# Mutational analysis of a nanobody against a DUF3343 domain-containing protein

The target is a DUF3343 domain-containing protein from Eubacteriales, or possibly one domain of it.

Target sequence: MNEMYIVSFNSTHHAIKTDKILSENEVTSTTLPTPREITASCGISIRFLYNDIDKVSNILKDNNIEYKGIFHIKRLEDGKKEVKKID

Starting nanobody (VHH), with each chain numbered sequentially: QVQLVETGGGLVQAGGSLRLSCAASGSTSSILAMGWFRQAPGKEREFVATIIWEDGWGYYADSVKGRFTISRDNGKNMVYLQMHSLKPEDTAIYYCAAARKGNRTPWLNPDYWGQGTQVTVSS

The two are predicted to dock like this:
Amino acid sequence: MNEMYIVSFNSTHHAIKTDKILSENEVTSTTLPTPREITASCGISIRFLYNDIDKVSNILKDNNIEYKGIFHIKRLEDGKKEVKKID
Amino acid sequence: QVQLVETGGGLVQAGGSLRLSCAASGSTSSILAMGWFRQAPGKEREFVATIIWEDGWGYYADSVKGRFTISRDNGKNMVYLQMHSLKPEDTAIYYCAAARKGNRTPWLNPDYWGQGTQVTVSS
């Protein structure tokens, strides 16, 4: 798998709240340190599946949760990574 | 039900390199992620790196970014931690750890632990 989807947070509080709601809704996801390609500083991100993009987006909107962004990250053939902000 | 065995620890001079290995056996099909933690004398065990087993994406603590690389070997149930530019502050017992599928915080609360391997970085 050469692609992943994450939502990154500026606030630990918002990351924890989102993870709790995702867990309650049985969304397959994993909390992880924010990849360096997105920020050099400390942060928490939640990695989730492509098919759950809309569900994650709706949870964030419905609960008024602030986040840094939703990102699509690809590993390219030359070993470089391509980061696209989806929202 | 997953056994983890670390190898590759030892004594190295500051600025040097070392590669740690971890072999997993048992119910390895249930593994979501494998990784490394370390504990220096008098300190709490801290996260170092984790790798998602399915796709090989690695994640790192800030203190080791750019110096350490986690990787896995397809088909051998092996995880490696390549350490470069070692500092005396890297001296610790390094533990291999694994998280099973369903674990939401593999970088904080892994499910399985190895016995550890000593890494000592001399000045």

All structures and mutational effects described here are computed predictions, and none has been confirmed by experiment.

## 1. L32Y

Each design is compared with the reference, the best design so far, which is initially the starting nanobody. L32Y changes a CDR1 leucine that only grazes target T30. The substitution is predicted to be neutral with respect to affinity and is not retained. The tyrosine lies against T30 and hydrogen-bonds to it, but this bond may do little more than replace one with water.

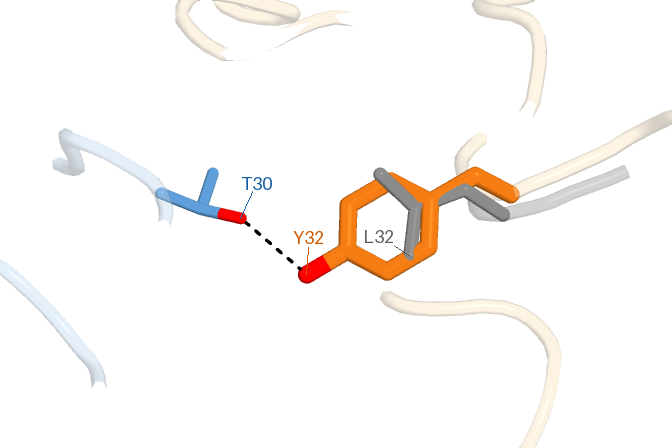
Close-up of L32Y, with the old side chain in gray, the new one in orange and target T30 in blue. These views use one predicted model apiece and draw its polar contacts as dashes; the text follows the consensus of the predictions, so the two can differ.

## 2. G56V

G56V adds a branched side chain in CDR2, where the glycine makes only marginal contact with target R75. In silico, the mutation should lower affinity, and the reference stands. The complex cannot be modelled reliably, so the new contacts are unknown. One possibility is that valine, which branches close to the backbone, restricts a conformation that this loop needs.

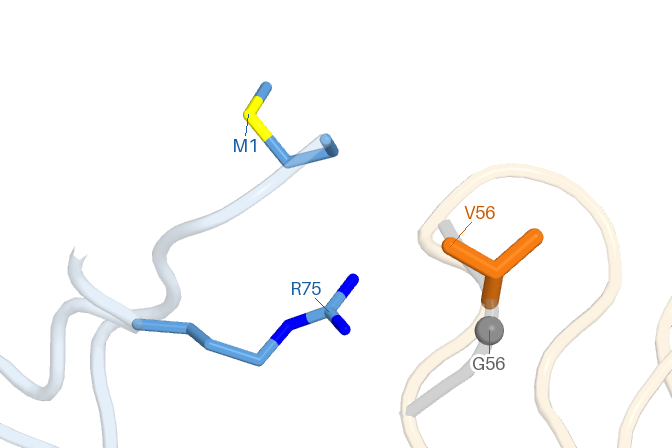
The G56V site with target M1 and R75.

## 3. D55F

D55F replaces a CDR2 aspartate that rests against target M1, forms a salt bridge with target R47 and makes a backbone hydrogen bond to target R75. Adding this mutation to the binder should make binding much weaker, and it is discarded. No dependable binding arrangement emerges, but a likely cause is the removal of the negative charge that pairs with R47.

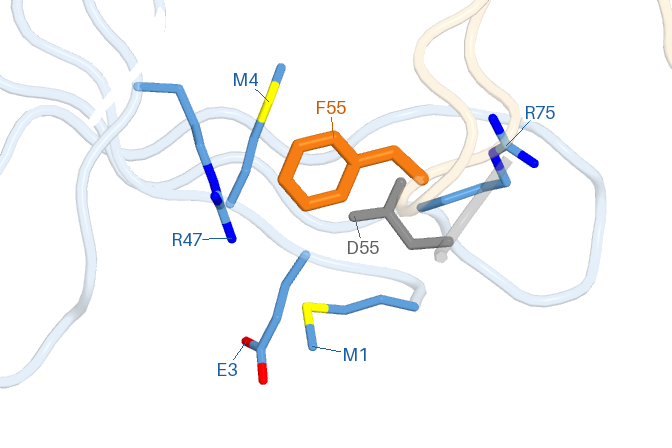
D55F among target M1, E3, M4, R47 and R75.

## 4. L32F

L32F puts phenylalanine in place of the CDR1 leucine that brushes target T30. Essentially no change in binding is predicted, so leucine stays. The ring settles against T30, and binder framework residue K65 gains contact with target R36. As with tyrosine, extra contact brings no clear benefit, which suggests that this position is peripheral.

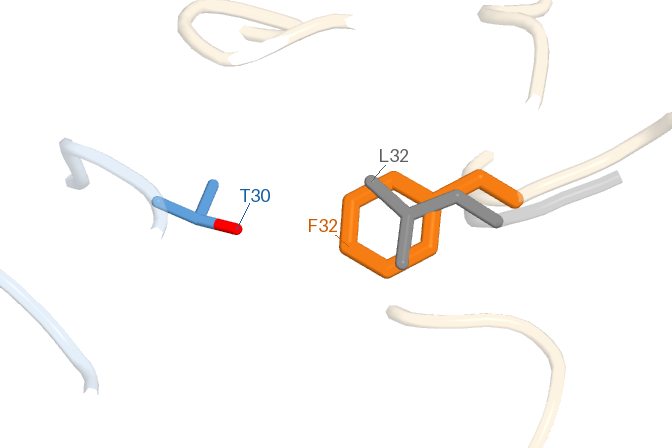
L32F beside target T30.

## 5. R104Y

R104Y alters a CDR3 arginine that forms a salt bridge with target D19 and touches target S23. The arginine also hydrogen-bonds to target S29 and the V27 backbone, while its own backbone pairs with that of target T31. Computed target engagement is greatly reduced relative to the reference, and arginine is kept. The variant cannot be placed with confidence. Tyrosine presumably cannot replace a guanidinium group that offers both positive charge and several hydrogen-bond donors.

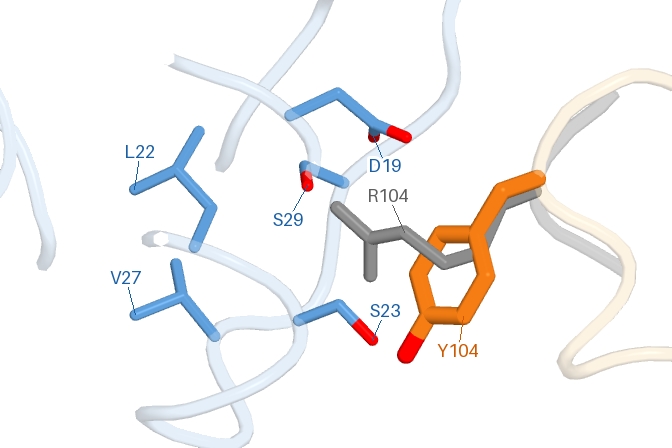
R104Y laid onto the earlier design's pose, with target D19, L22, S23, V27 and S29.

## 6. Y59F

Y59F removes the hydroxyl from a CDR2 tyrosine that lies against target M4, L32, P33 and P35 and hydrogen-bonds to target R47. The substitution is predicted to enhance affinity, and this design becomes the reference.

Phenylalanine gives up the bond to R47 but keeps the nonpolar contacts. Elsewhere, binder W57 reaches target E3, binder D62 hydrogen-bonds to the backbone of target C42, and binder K65 meets target R36. In a patch of methionine, leucine and proline, stripping water from a hydroxyl may cost more than its hydrogen bond returns.

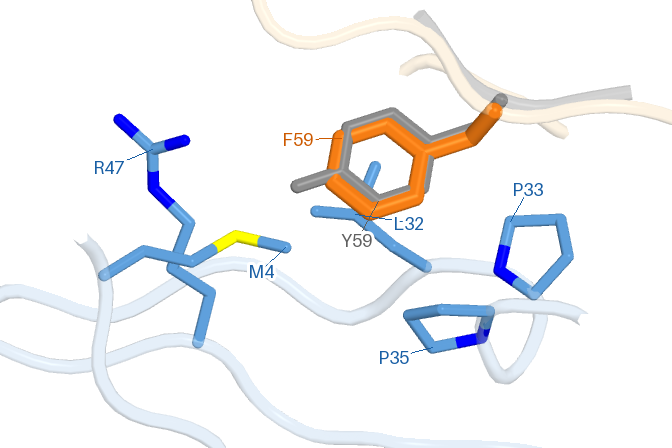
Y59F with target M4, L32, P33, P35 and R47.

## 7. F59W

F59W enlarges the CDR2 ring that now sits against target M4, L32, P33 and P35. In silico, this should lower affinity sharply, so phenylalanine remains. Tryptophan touches the same residues and binder W107 gains packing against target T31, but binder I52 loses its contact with target L32. The larger indole may fit only by disturbing its neighbors, although these modest shifts do not fully explain so large an effect.

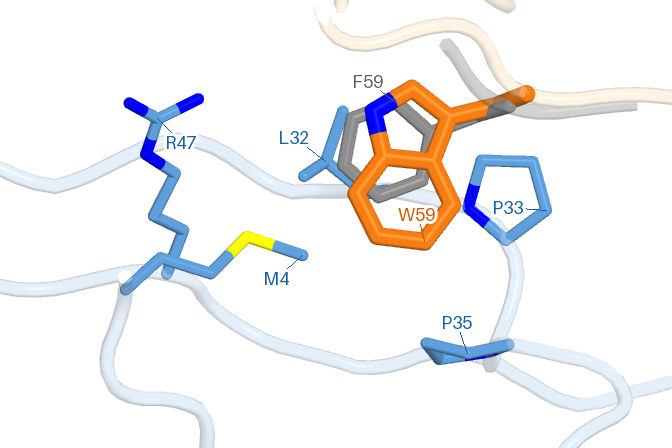
F59W with target M4, L32, P33, P35 and R47.

## 8. W107H

W107H changes a CDR3 tryptophan that hydrogen-bonds to both the backbone and the side chain of target T31 and lies against target L32, P33 and I44. Adding this mutation should make binding tighter, and the reference now carries Y59F/W107H.

Histidine keeps the bond to the T31 backbone and fits against target T31, L32 and P33. The I44 contact and the bond to the T31 side chain disappear, as does, in this model, the backbone bond between binder R104 and T31. The contacts therefore do not explain the gain, though a smaller, more polar ring may be easier to accommodate beside the target backbone.

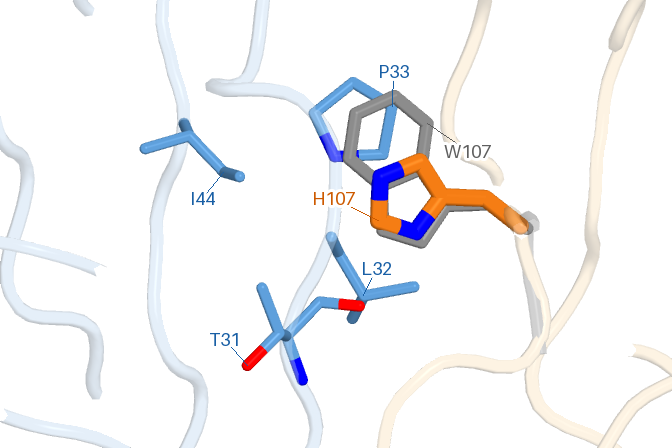
W107H with target T31, L32, P33 and I44.

## 9. F59Y

With H107 in place, F59Y returns the hydroxyl to the ring that contacts target M4, L32, P33 and P35. The predicted change in binding is a decrease, and the reference keeps F59. Tyrosine preserves those contacts and recovers its hydrogen bond to target R47, while binder W57 loses target E3. Phenylalanine is thus preferred in both backgrounds, supporting the inference that this patch suits a wholly nonpolar ring.

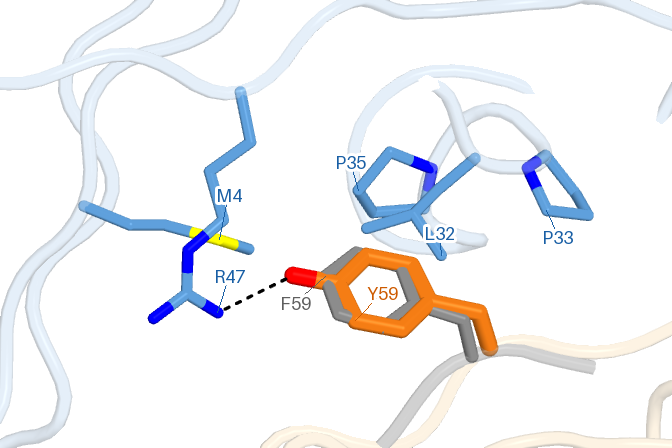
F59Y with target M4, L32, P33, P35 and R47.

## 10. H107L

H107L puts an aliphatic side chain where the CDR3 histidine bonds to the target T31 backbone and touches target T31, L32 and P33. Modelled target engagement is reduced relative to the reference, and histidine is retained. Leucine still meets target L32 and P33 but loses both interactions with T31. Tryptophan and histidine each offer a ring nitrogen for hydrogen bonding, and its absence probably accounts for the decline.

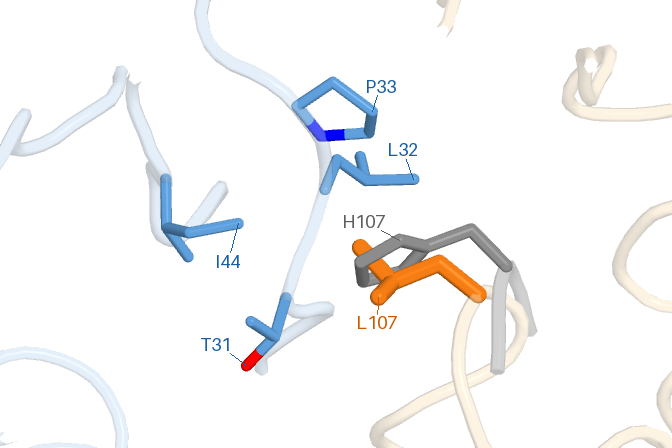
H107L with target T31, L32, P33 and I44.

## 11. T105R

T105R introduces a positive charge in CDR3, where threonine only skims target T31. The substitution is predicted to leave affinity about the same and is not carried forward. The arginine forms a salt bridge with target D19. That aspartate already has a partner in binder R104, so another bridge may barely repay the cost of ordering a long, flexible side chain.

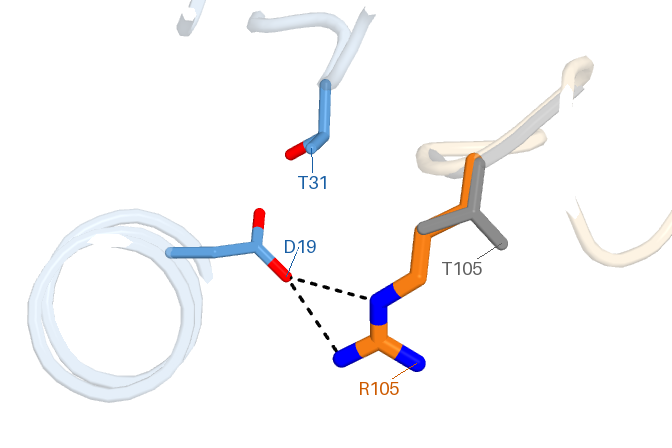
T105R with target D19 and T31.

## 12. W57V

W57V shrinks a CDR2 tryptophan that spreads across target E3, M4, I73, R75 and K81. In silico, the mutation should lower affinity greatly, and it is rejected.

Of these partners, valine retains only M4 and K81. Binder I52, D55 and G58 gain interactions with target M4, E3 and K81, respectively, while binder D55 loses target M1 and binder D62 loses its bond to the target C42 backbone. The rearrangement apparently cannot make up for the broad face of the indole.

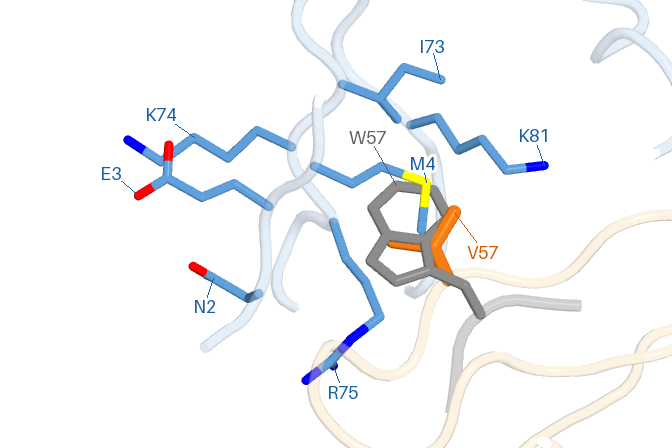
W57V with target residues including E3, M4, I73, R75 and K81.

## 13. D55Y

D55Y exchanges the CDR2 aspartate that touches target M1, pairs with target R47 and makes a backbone bond to target R75. Adding this mutation should make binding far weaker, so aspartate stays.

Tyrosine keeps the M1 and R75 interactions, lies against target E3, M4 and R47, and hydrogen-bonds to R47. Meanwhile, binder I52 loses target R47, binder W57 loses target E3, and binder D62 loses its bond to target C42. Together with D55F, this suggests that a bulky neutral ring cannot stand in for a compact, charged partner of R47.

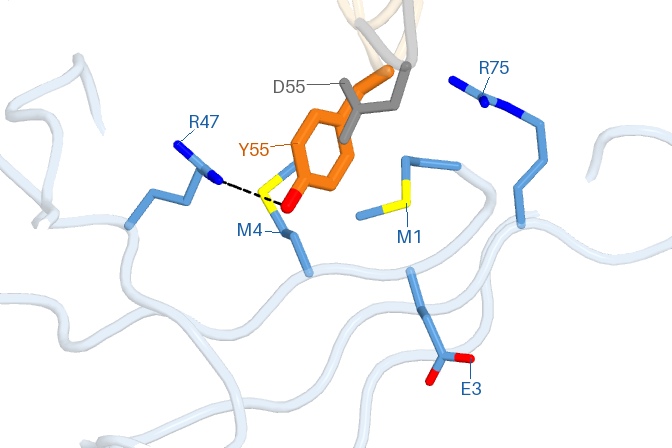
D55Y among target M1, E3, M4, R47 and R75.

## 14. W57E

W57E places an acid where the tryptophan covers target E3, M4, I73, R75 and K81. A large decrease in binding is predicted, and the reference is unchanged. Glutamate touches M4 and forms salt bridges with R75 and K81, but no longer reaches E3 or I73. These basic residues seem more useful as packing surfaces for an aromatic ring than as charge partners, perhaps because water competes with exposed salt bridges.

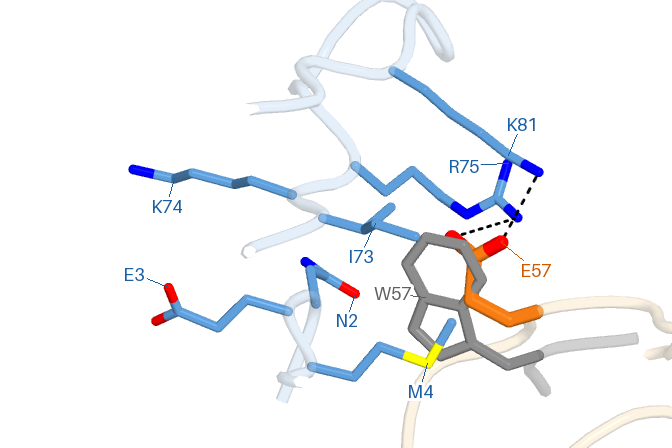
W57E with target residues including E3, M4, I73, R75 and K81.

## 15. G56D

G56D adds an acidic side chain to the CDR2 glycine, which in the current reference makes a backbone hydrogen bond to target R75. Predicted target engagement is comparable to the reference, and glycine is kept. Aspartate preserves the backbone bond without forming a salt bridge. The position can evidently hold a side chain, so the earlier valine result may reflect branching or nonpolar character, although it arose in a different background.

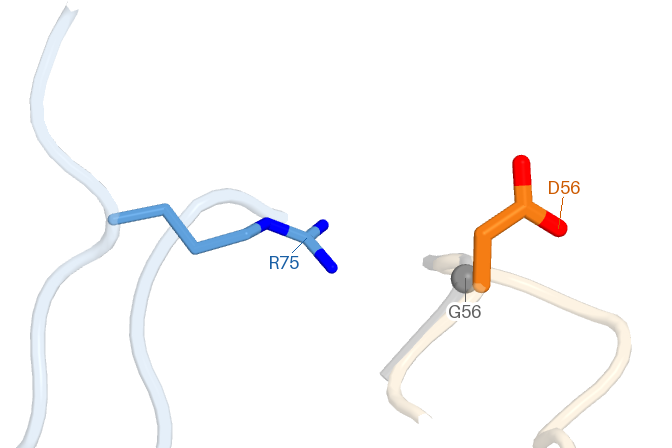
G56D beside target R75.

## 16. F59D

F59D substitutes a short acid for the CDR2 ring lying against target M4, L32, P33 and P35. The substitution is predicted to reduce affinity severely and is discarded. The modelled complex is too uncertain for contacts to be assigned. Aspartate probably both removes hydrophobic packing and brings a strongly hydrated charge to a patch where even a hydroxyl is disfavored.

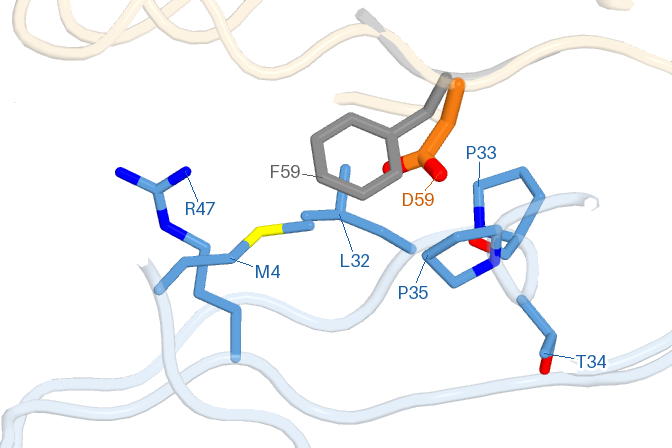
F59D laid onto the earlier design's pose, with target M4, L32, P33, T34, P35 and R47.

## 17. G56E

G56E places a longer acid at the glycine whose backbone bonds to target R75. In silico, the mutation should not appreciably alter affinity, and it is not adopted. Glutamate makes only glancing contact with R75, and the backbone bond is absent. Neither that bond nor a negative charge at this position appears to contribute much.

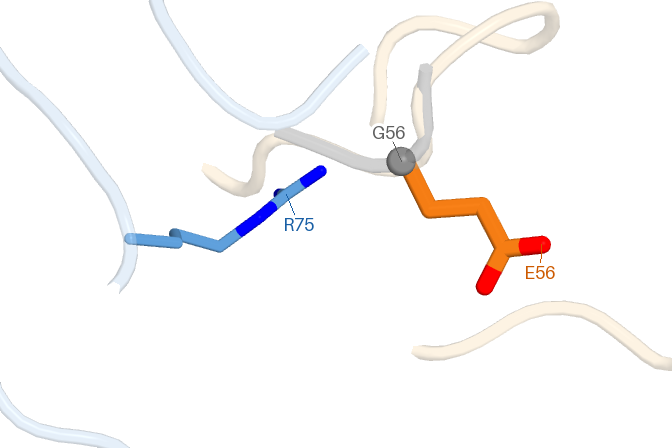
G56E beside target R75.

## 18. G58S

G58S changes the CDR2 glycine between binder W57 and F59, which has no persistent contact with the target. Adding this mutation should make binding much the same, so glycine remains. Serine likewise finds no stable partner, although binder W57 gains contact with target K74. A small side chain is probably tolerated because it stays clear of the target surface.

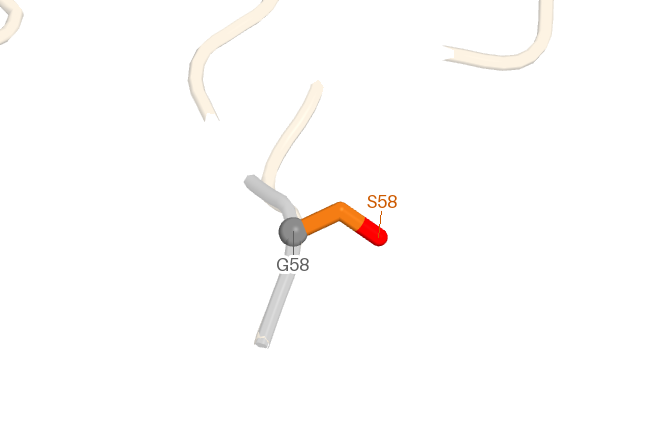
The G58S site, with no target residue close enough to be drawn.

## 19. W57D

W57D puts aspartate in place of the tryptophan that spans target E3, M4, I73, R75 and K81. The computed change in binding is a large decrease, and tryptophan is retained. Aspartate touches M4 and forms a salt bridge with R75, leaving the other partners uncovered. As with valine and glutamate, the likely cause is the loss of a large aromatic surface.

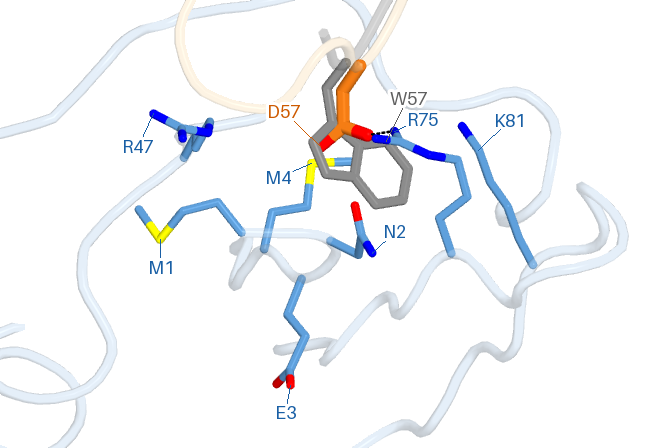
W57D with target residues including E3, M4, R47, R75 and K81.

## The best design and what the target favors

The best design overall is Y59F/W107H. It is predicted to bind far better than the starting nanobody, and its interface is modelled with confidence.

Final sequence: QVQLVETGGGLVQAGGSLRLSCAASGSTSSILAMGWFRQAPGKEREFVATIIWEDGWGFYADSVKGRFTISRDNGKNMVYLQMHSLKPEDTAIYYCAAARKGNRTPHLNPDYWGQGTQVTVSS

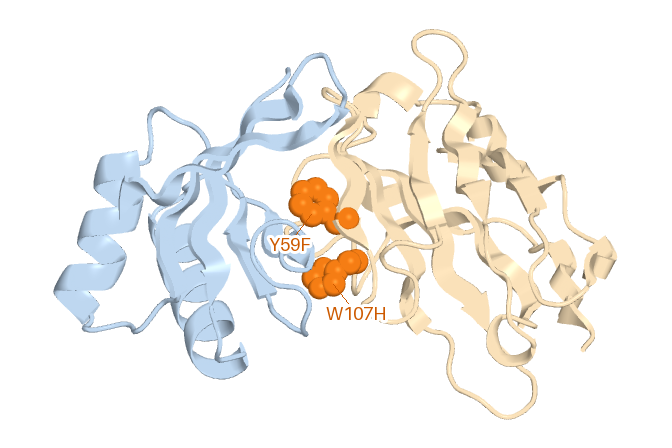
The whole final complex, with the target in pale blue, the binder in pale orange and the Y59F/W107H side chains as orange spheres.

The predictions favor an interface carried by CDR2 and CDR3. In CDR2, they call for a compact acid at position 55 to pair with target R47, tryptophan at 57 to cover target M4, I73, R75 and K81, and phenylalanine at 59 for the nonpolar patch of target M4, L32, P33 and P35. In CDR3, they favor arginine at 104 for the polar network around target D19, and histidine at 107 as a small ring that bonds to the target T31 backbone. Binder F47, I52, D62, K65 and P106 also contact the target, but their preferences are untested.

The predictions disfavor aromatic replacements for binder D55, tyrosine at 104, small or acidic residues at 57, leucine at 107 and valine at 56. At 59, they disfavor a hydroxyl, a negative charge or a larger ring. The other mutations at binder positions 32, 56, 58 and 105 make little difference. Against this target, a side chain of fitting size and polarity is expected to matter more than an added hydrogen bond or salt bridge.